# An antibody Fv against an S1 RNA binding family protein

Target, an S1 RNA binding family protein from Amycolatopsis thermoflava: MSQYQVSQAVWRDFLAQHADGGVIAATVTRVLPFGALVELPPGVPGLLSRPAWTAEAEAGERVEVRIASLDVENRRVSVVPA

Starting Fv, numbered sequentially along each chain: VH: EVQLQQSGPELVKPGASVKMSCKASGYTYHLNVSHWVKQKPGQGLEWIGYIILGVDVTKYNEKFKGKATLTSDKSSSTAYMELSSLTSEDSAVYYCARGINLEYWGQGTLVTVSA VL: DIVMTQSPATLSVTPGDRVSLSCRASQSVGKDVHWYRQKSHESPRLLIKYANTLESGIPSRFSGSGSGSDFTLSINSVEPEDVGVYYCQNSAVHPRTFGSGTKLEIK

Co-folded model of the target and the binder:
């Protein structure tokens, strides 16, 4: 299990709140050539990919996102800009 | 290529239950969310609910609570829906759809409730 | 529940026409509206998500617009294969609801 994987309880609660869709405030944790790693409350990792996201960004910046897909094995999500 | 295969048509009597399946072949992260949608003959679409495979988080349209029960088997990429206490109002085609925004659809399962 | 009102109920067109299908929500839904087409005897197919994002594999003659409570699906040059019933869907407010549909026909 990755050291960054949230607990099952956190993951289930996150899914109960957000898997039906909607806008989530996320924080950029790392900027990459192909996008950005983000964190969705309460700590779920996400990836915001460059074709859908073209803005200049810095780590710590807040972005509004929507979940595009779920990686349930790794308890992480892909996101797109809201 | 992703394909969703639903179980075959059901002819059932009032008061009975039916359990139908939706198996995905191929791969995409969209397969982790399975929605179910009802369509009565010649009518529009009605959302029943979803299940997230493997973790069994569910959400139901209140209209279908007590009527529909959603379960899954993540290892076979199969979602199930059981309809209970059937009446003629349950006669419809039932679609499964995978993805947060119903990106992939099965061919539908026809349920006919007849005395 | 959010009521999604579609108009017109039926739209008869000639190939090559530009058409617009309307979808109105009973309250604001932001951009959380999706469009599906169902051809006769087939399953629905996602065309547009989040009001204006074209789904992969959908021809570029389709487009969507709107925000809040008023949404439009446009086809800039209708082809015979576009015949079917078009549904909008709310995903902003539980439960997800579909509109009653617009049937697109060729004259």
């Amino acid at each position: 299990m990755s050291q960054y994987q949230v607990s099952q309880a956190v993951w289930r609660d996150f899914l109960a709140q957000h898997a039906d869709g909607g806008v989530i405030a996320a924080t950029v944790t790392r900027v990459l050539p192909f996008g950005a790693l983000v964190e969705l409350p309460p700590g779920v990792p996400g990836l915001l990919s460059r074709p859908a996201w073209t803005a200049e960004a810095e780590a710590g910046e807040r972005v509004e996102v929507r979940i595009a897909s779920l990686d349930v094995e790794n308890r992480r999500v892909s996101v797109v800009p809201a | 290529e992703v394909q969703l295969q639903q179980s075959g048509p059901e002819l059932v009597k009032p008061g009975a239950s039916v359990k139908m399946s939706c198996k995905a072949s191929g791969y995409t992260y969209h397969l982790n969310v399975s929605h179910w949608v009802k369509q009565k003959p010649g009518q529009g679409l009605e959302w029943i609910g979803y299940i997230i495979l493997g973790v069994d988080v569910t959400k139901y349209n209140e209209k279908f609570k007590g009527k529909a029960t959603l379960t899954s088997d993540k290892s076979s990429s199969t979602a199930y829906m059981e309809l209970s206490s059937l009446t003629s109002e349950d006669s419809a085609v039932y679609y499964c759809a995978r993805g947060i925004n119903l990106e992939y659809w099965g061919q539908g399962t026809l349920v006919t409730v007849s005395a | 529940d959010i009521v999604m009102t579609q108009s017109p109920a039926t739209l008869s067109v000639t190939p090559g026409d530009r058409v617009s299908l309307s979808c109105r929500a009973s309250q604001s839904v932001g951009k959380d509206v999706h469009w599906y087409r169902q051809k006769s005897h087939e399953s629905p197919r996602l065309l547009i998500k989040y009001a204006n994002t074209l789904e992969s594999g959908i021809p570029s003659r389709f487009s969507g617009s709107g925000s809040g409570s008023d949404f439009t699906l446009s086809i800039n040059s209708v082809e015979p294969e576009d015949v079917g019933v078009y549904y909008c869907q709310n995903s902003a407010v539980h439960p997800r609801t579909f509109g009653s549909g617009t049937k697109l026909e060729i004259k």

Every structure and binding outcome here comes from prediction, and none from measurement.

## CDR-H2 beside target L15 and L70

The first variant combines VH Y29->W, VH I52->Y and VL S91->L, and it underperforms badly in silico. In the parent, VH Y29 touches target L70 and hydrogen-bonds to D71, VH I52 lies against target L15 and L70, and VL S91 grazes target D20. All the replacements add bulk, so crowding is plausible, but the model cannot place this variant reliably enough to show it.

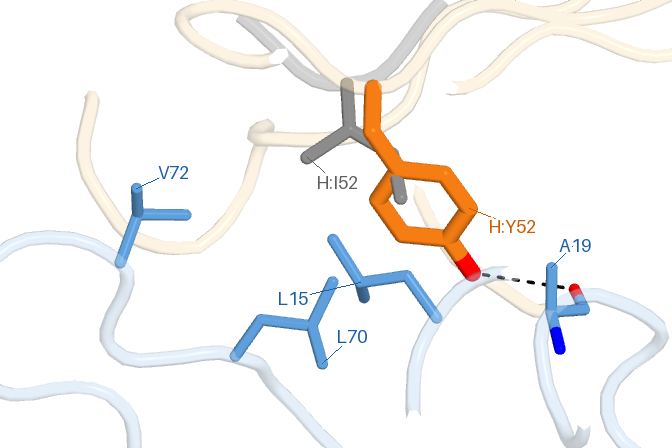
VH I52->Y near target L15, A19, L70 and V72, with the old side chain gray, the new one orange and target residues blue. Dashes in these pictures mark polar contacts in a single prediction; a bond that most other predictions lack is treated as absent in the text.

VH I52->V with VL T53->E is computed to be favorable and becomes the parent. The shorter valine keeps target L15 and gives up L70, while VL 53 stays clear of the target. VH Y50 gains hydrogen bonds to the target backbone at L15 and A16, VH V55 reaches L15, and VH Y29 loses its hold on L70 and D71. The smaller residue may let CDR-H2 settle against the helix, though neither replacement is isolated.

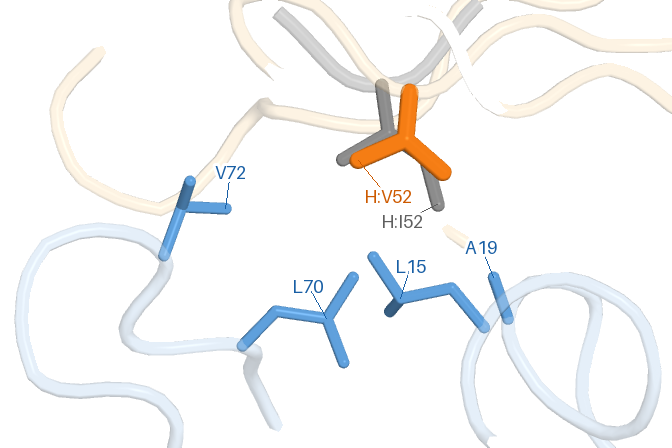
VH I52->V beside target L15, A19, L70 and V72.

## CDR-H3 and CDR-L2 along the target strand

With VH Y29->F, H30->F and I100->A, the Fv is far less likely to bind, by the model. The phenylalanines meet target D71 and S69, respectively, but alanine hardly reaches D20 and I67, where VH I100 rested. VH Y50 also loses its bond to target A16. The missing nonpolar bulk in CDR-H3 is a likely contributor.

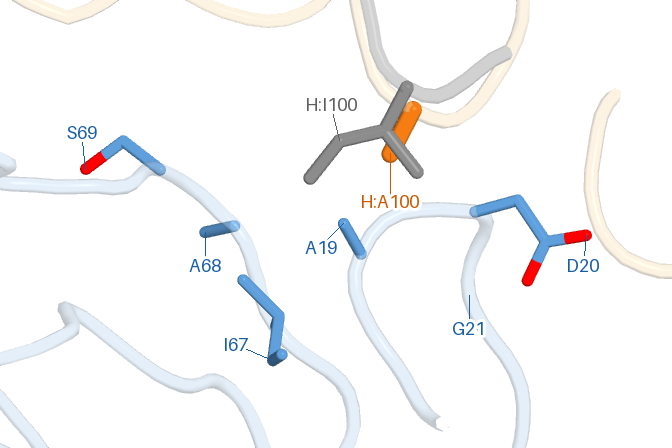
VH I100->A near target D20, I67 and A68.

VL Y50->I outperforms the parent in silico and is carried forward. Both residues lie against target R66, so the contacts do not explain the gain. A compact aliphatic group may simply fit the arginine's hydrocarbon stem better than a ring does.

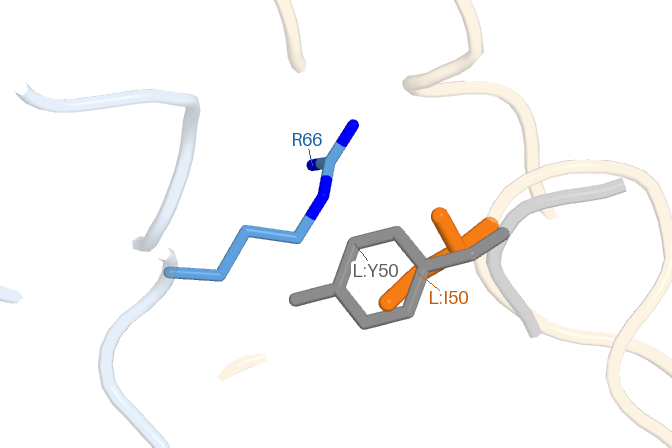
VL Y50->I beside target R66.

Pairing VH I100->V with VL I50->Y is computed to be strongly unfavorable. Valine only brushes target A19, D20, G21, I67 and A68, in place of isoleucine's closer fit to D20 and I67. The tyrosine still meets target R66 but undoes the previous gain, so the loss cannot be assigned to valine alone.

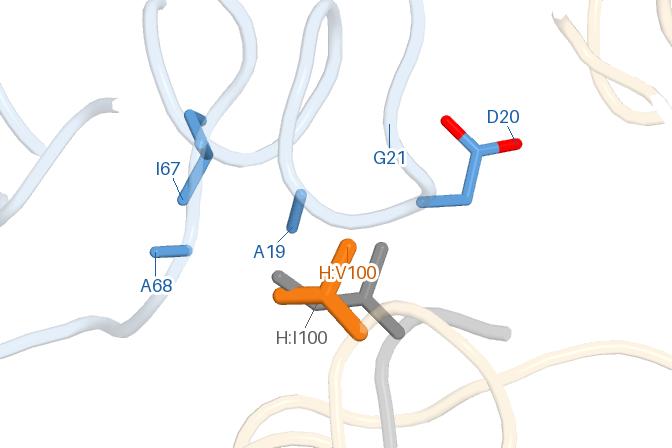
VH I100->V near target A19, D20, G21, I67 and A68.

## The target's D20 loop, CDR-H1 and the periphery

VH Y50->F leaves the computed outcome about level, and the parent stays. Removing the hydroxyl ends the hydrogen bonds to the target backbone at L15 and A16, while the ring remains against A19 and D20. VL H94 gains a bond to target D20. Either the hydroxyl contributes little here or its loss is offset.

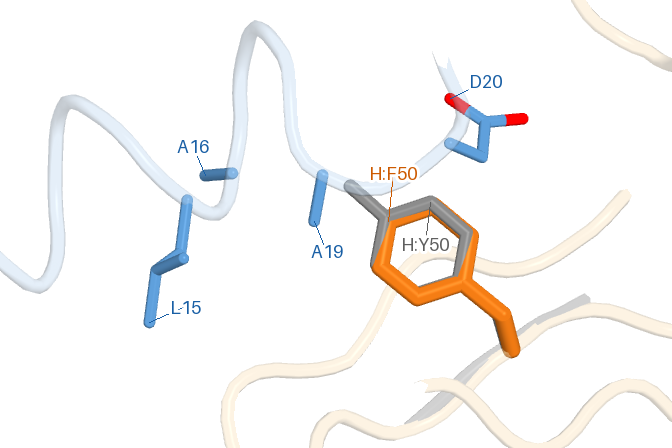
VH Y50->F among target L15, A16, A19 and D20.

VH Y29->L with N32->L also performs much like the parent in silico and is not kept. VH 29 loses a faint contact with target D71. Leucine at VH 32 still touches target V72 but cannot make asparagine's side-chain bond to the L70 backbone. New contacts with target D20 from VH H35, VL H94 and VL R96 may compensate.

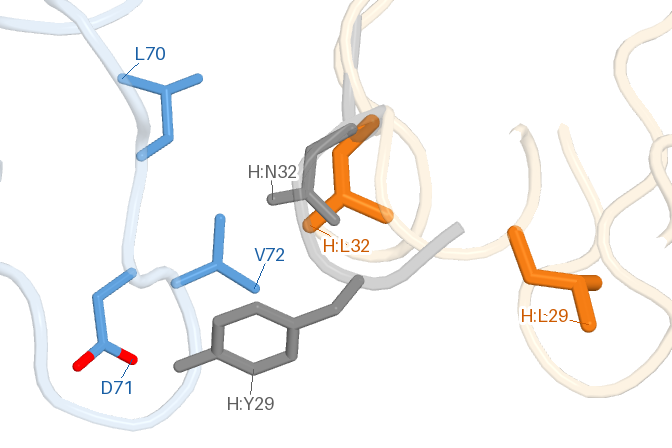
VH N32->L and Y29->L near target L70, D71 and V72.

The combination of VH H30->N, VH Y50->F and VL E53->Q is more likely to bind, by the model, and becomes the parent. Where histidine leaned on target S69, VH N30 hydrogen-bonds to the backbone of A68 and L70, and VH Y29 now covers S69. An amide can both donate and accept, which suits an exposed strand edge. VH F50 keeps its ring contacts without the hydroxyl's bonds, and VL 53 remains off the target. Since VH Y50->F was neutral alone, the asparagine is an attractive explanation, but it is not tested separately.

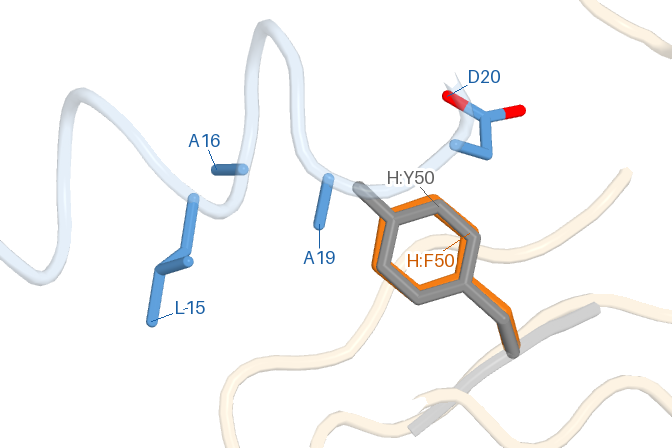
VH Y50->F beside target L15, A16, A19 and D20.

VL E55->M is computed to be roughly neutral and is set aside. Neither residue engages the target consistently, which fits the indifference to losing this charge.

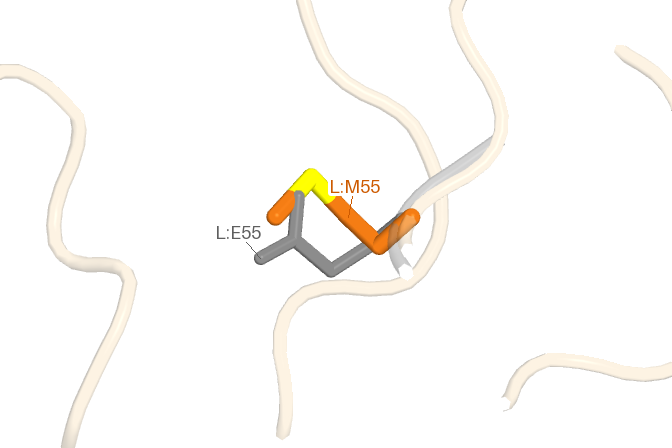
VL E55->M, with no target residue close enough to draw.

## VH 50 against target A19 and D20

VH F50->Y underperforms in silico. The hydroxyl regains its bonds to the target backbone at L15 and A16, but VH N30 loses its bond to target L70, which VH N32 takes up. The same pair of residues tied before, so the preference seems to depend on the surrounding sequence, perhaps on how CDR-H1 sits. Added hydrogen bonds do not guarantee a better prediction.

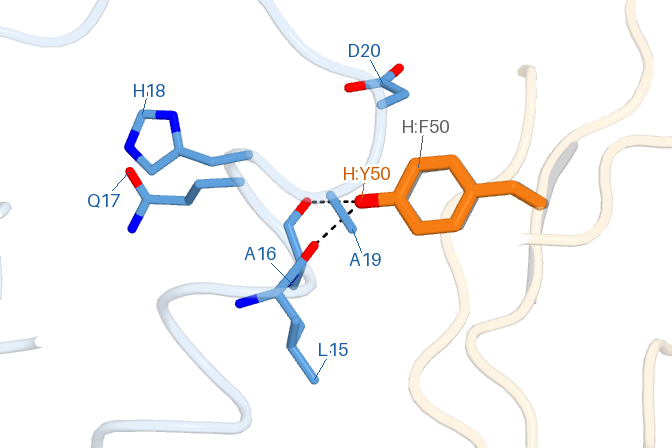
VH F50->Y beside target L15, A16, A19 and D20.

The model makes VH F50->S less likely to bind. Serine leaves target A19 and scarcely reaches D20, probably opening a gap where the ring lay. The bond to target L70 again passes from VH N30 to VH N32.

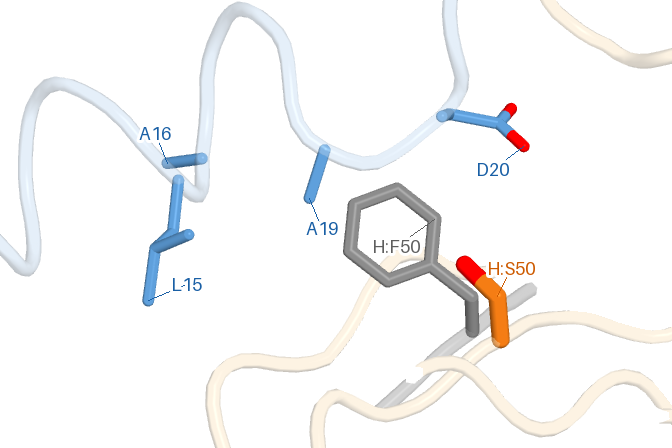
VH F50->S near target L15, A16, A19 and D20.

VH F50->P is likewise computed to be unfavorable. Proline also gives up most of the ring's contact with target A19 and D20, and it may distort its own strand. VH N30 loses its bonds to target A68 and L70, and the salt bridge from VL R96 to target D20 disappears.

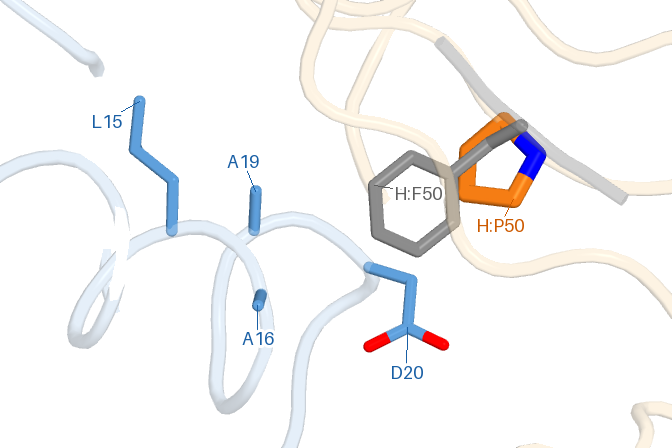
VH F50->P near target L15, A16, A19 and D20.

## CDR-H1 at target S69

In silico, VH Y29->P with VL V33->F matches the parent and is not retained. Proline keeps only a trace of tyrosine's contact with target S69, and VL 33 has no lasting target contact in either form. The ring at VH 29 appears dispensable.

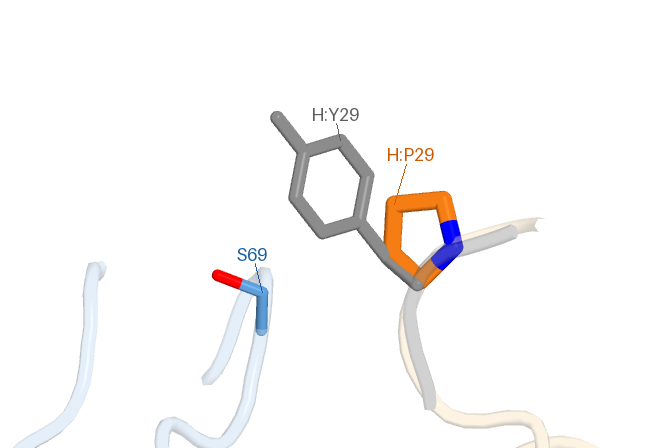
VH Y29->P near target S69.

VH Y29->Q with D56->N is about as likely to bind as the parent, by the model, so the parent stands. Glutamine leaves target S69, and VH 56 only skims target R12, charged or not. VH N30 keeps its bond to target A68 but loses that to L70, a loss perhaps balanced by new VH contacts with target A16, A19 and D20.

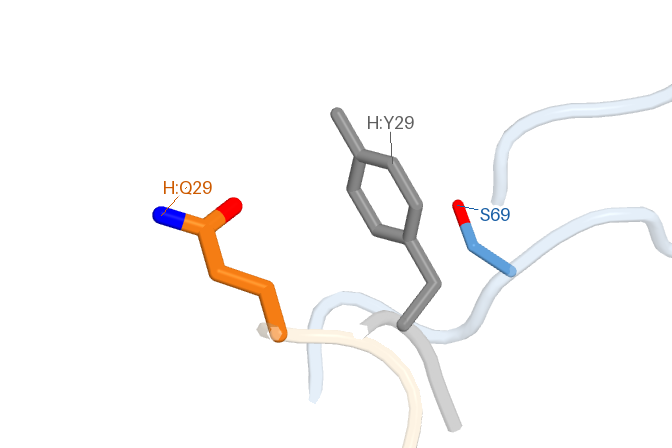
VH Y29->Q near target S69.

## CDR-H2 with the light-chain loops

VH V52->I with VL Q53->T restores the starting residues at those sites and is computed to be unfavorable. Isoleucine reaches target L70 as well as L15, while VL 53 still makes no contact. However, VH N30 loses its backbone bonds and VH I100 shifts from target D20 to A68. The extra carbon may displace the neighboring loops, though the VL replacement could also matter.

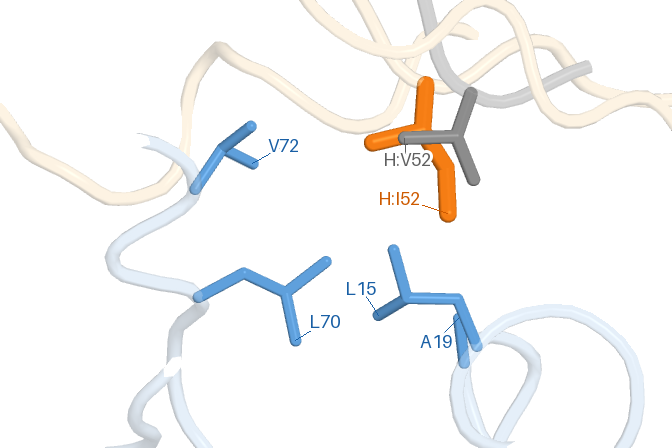
VH V52->I beside target L15, A19, L70 and V72.

A variant carrying VH F50->I, VH K59->T and VL I50->L underperforms in silico. VH I50 keeps target D20 but loses A19, VH 59 remains marginal at target A16, and VL L50 still meets target R66. VH N30 again loses its bonds, and VH I100 leaves target D20. Any of the replacements could be responsible.

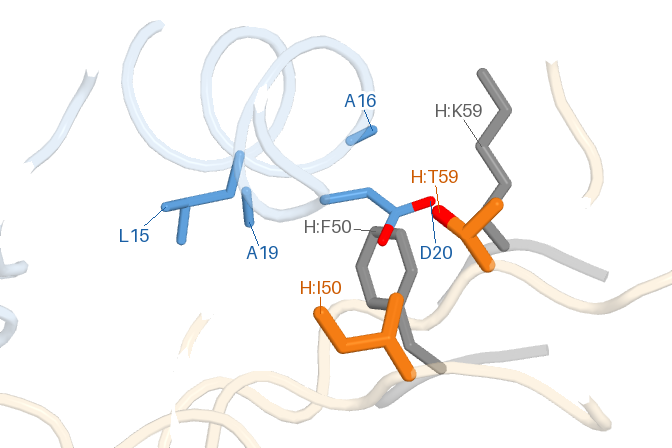
VH F50->I and K59->T near target L15, A16, A19 and D20.

VH N32->Y, VH F50->I and VL R96->G together are less likely to bind, by the model. VH Y32 makes fuller contact with target L70 and V72, and VH I50 covers both A19 and D20 this time. Glycine, though, removes arginine's salt bridge and backbone hydrogen bond to target D20, and VH N30 comes away from the strand. A new salt bridge from VH K59 to target D20 apparently does not make up the difference.

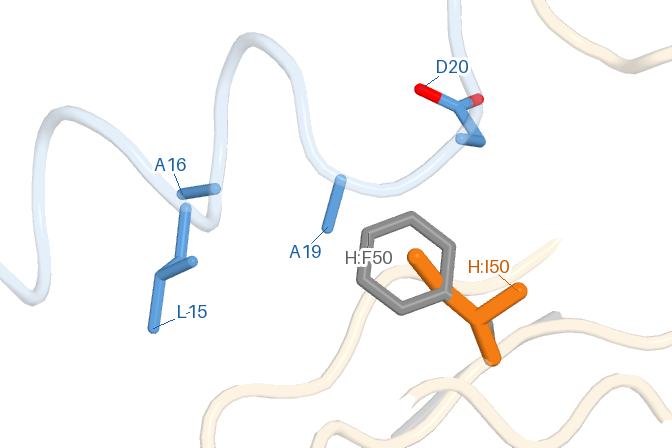
VH F50->I beside target L15, A16, A19 and D20.

VH V55->Y with VL R96->Y is computed to be unfavorable by a wide margin. VH Y55 touches target L15 and hydrogen-bonds to W11, but valine's backbone bond to R12 is gone, as is the contact of VH V57 with R12. VL Y96 hydrogen-bonds to target D20 without supplying a positive charge, and VH N30 loses its bonds. Lost charge pairing and a shifted CDR-H2 may both contribute, despite a new salt bridge from VH D56 to target R12.

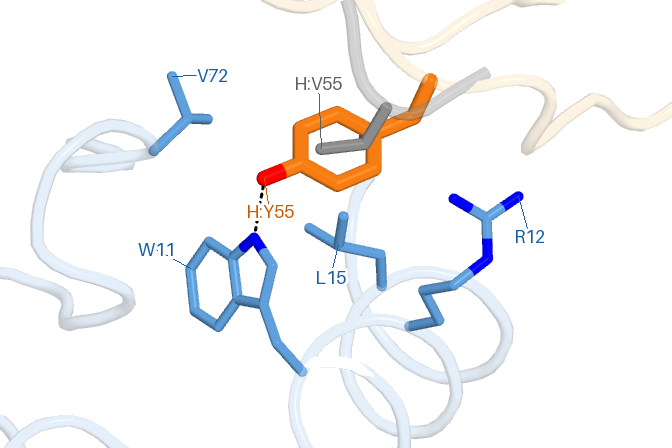
VH V55->Y among target W11, R12, L15 and V72.

## The resulting interface

The best design carries VH H30->N, Y50->F and I52->V with VL Y50->I and T53->Q. Its modelled interface is confident, and it far outperforms the start in silico.

Final Fv: VH: EVQLQQSGPELVKPGASVKMSCKASGYTYNLNVSHWVKQKPGQGLEWIGFIVLGVDVTKYNEKFKGKATLTSDKSSSTAYMELSSLTSEDSAVYYCARGINLEYWGQGTLVTVSA VL: DIVMTQSPATLSVTPGDRVSLSCRASQSVGKDVHWYRQKSHESPRLLIKIANQLESGIPSRFSGSGSGSDFTLSINSVEPEDVGVYYCQNSAVHPRTFGSGTKLEIK

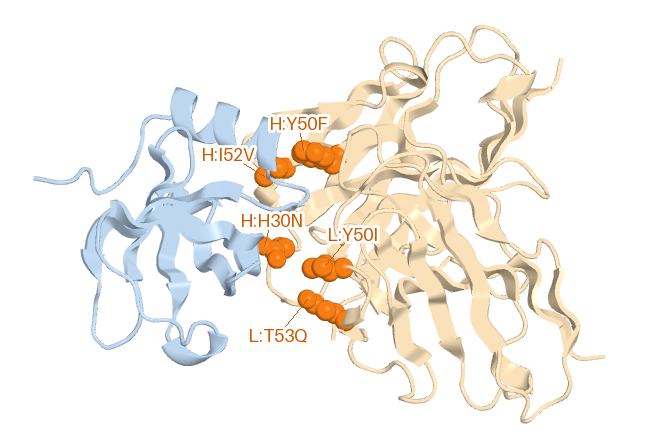
The whole final complex, with the target pale blue, the binder pale orange and side chains that differ from the start as orange spheres.

Against the target helix at R12, L15 and A16, the predictions favor compact nonpolar residues, with valine at VH 52, 55 and 57. At target A19 and D20 they favor phenylalanine at VH 50, while VL R96 supplies a positive charge for D20 and VL H94 a hydrogen bond. Along the target strand they favor isoleucine at VH 100 against I67, isoleucine at VL 50 against R66, and asparagine at VH 30 bonding to the backbone of A68 and L70. Salt bridges from VL D32 to target R66 and from VH K74 to target E73 persist but are untested. VH 29 and VL 55 appear tolerant.

The predictions disfavor serine, proline or a return to tyrosine at VH 50, and tyrosine at VL 50. On the weaker evidence of combined replacements, they also argue against enlarging VH 52 or 55, shortening VH 100, removing the charge at VL 96, and changes that pull VH N30 entirely off the target backbone.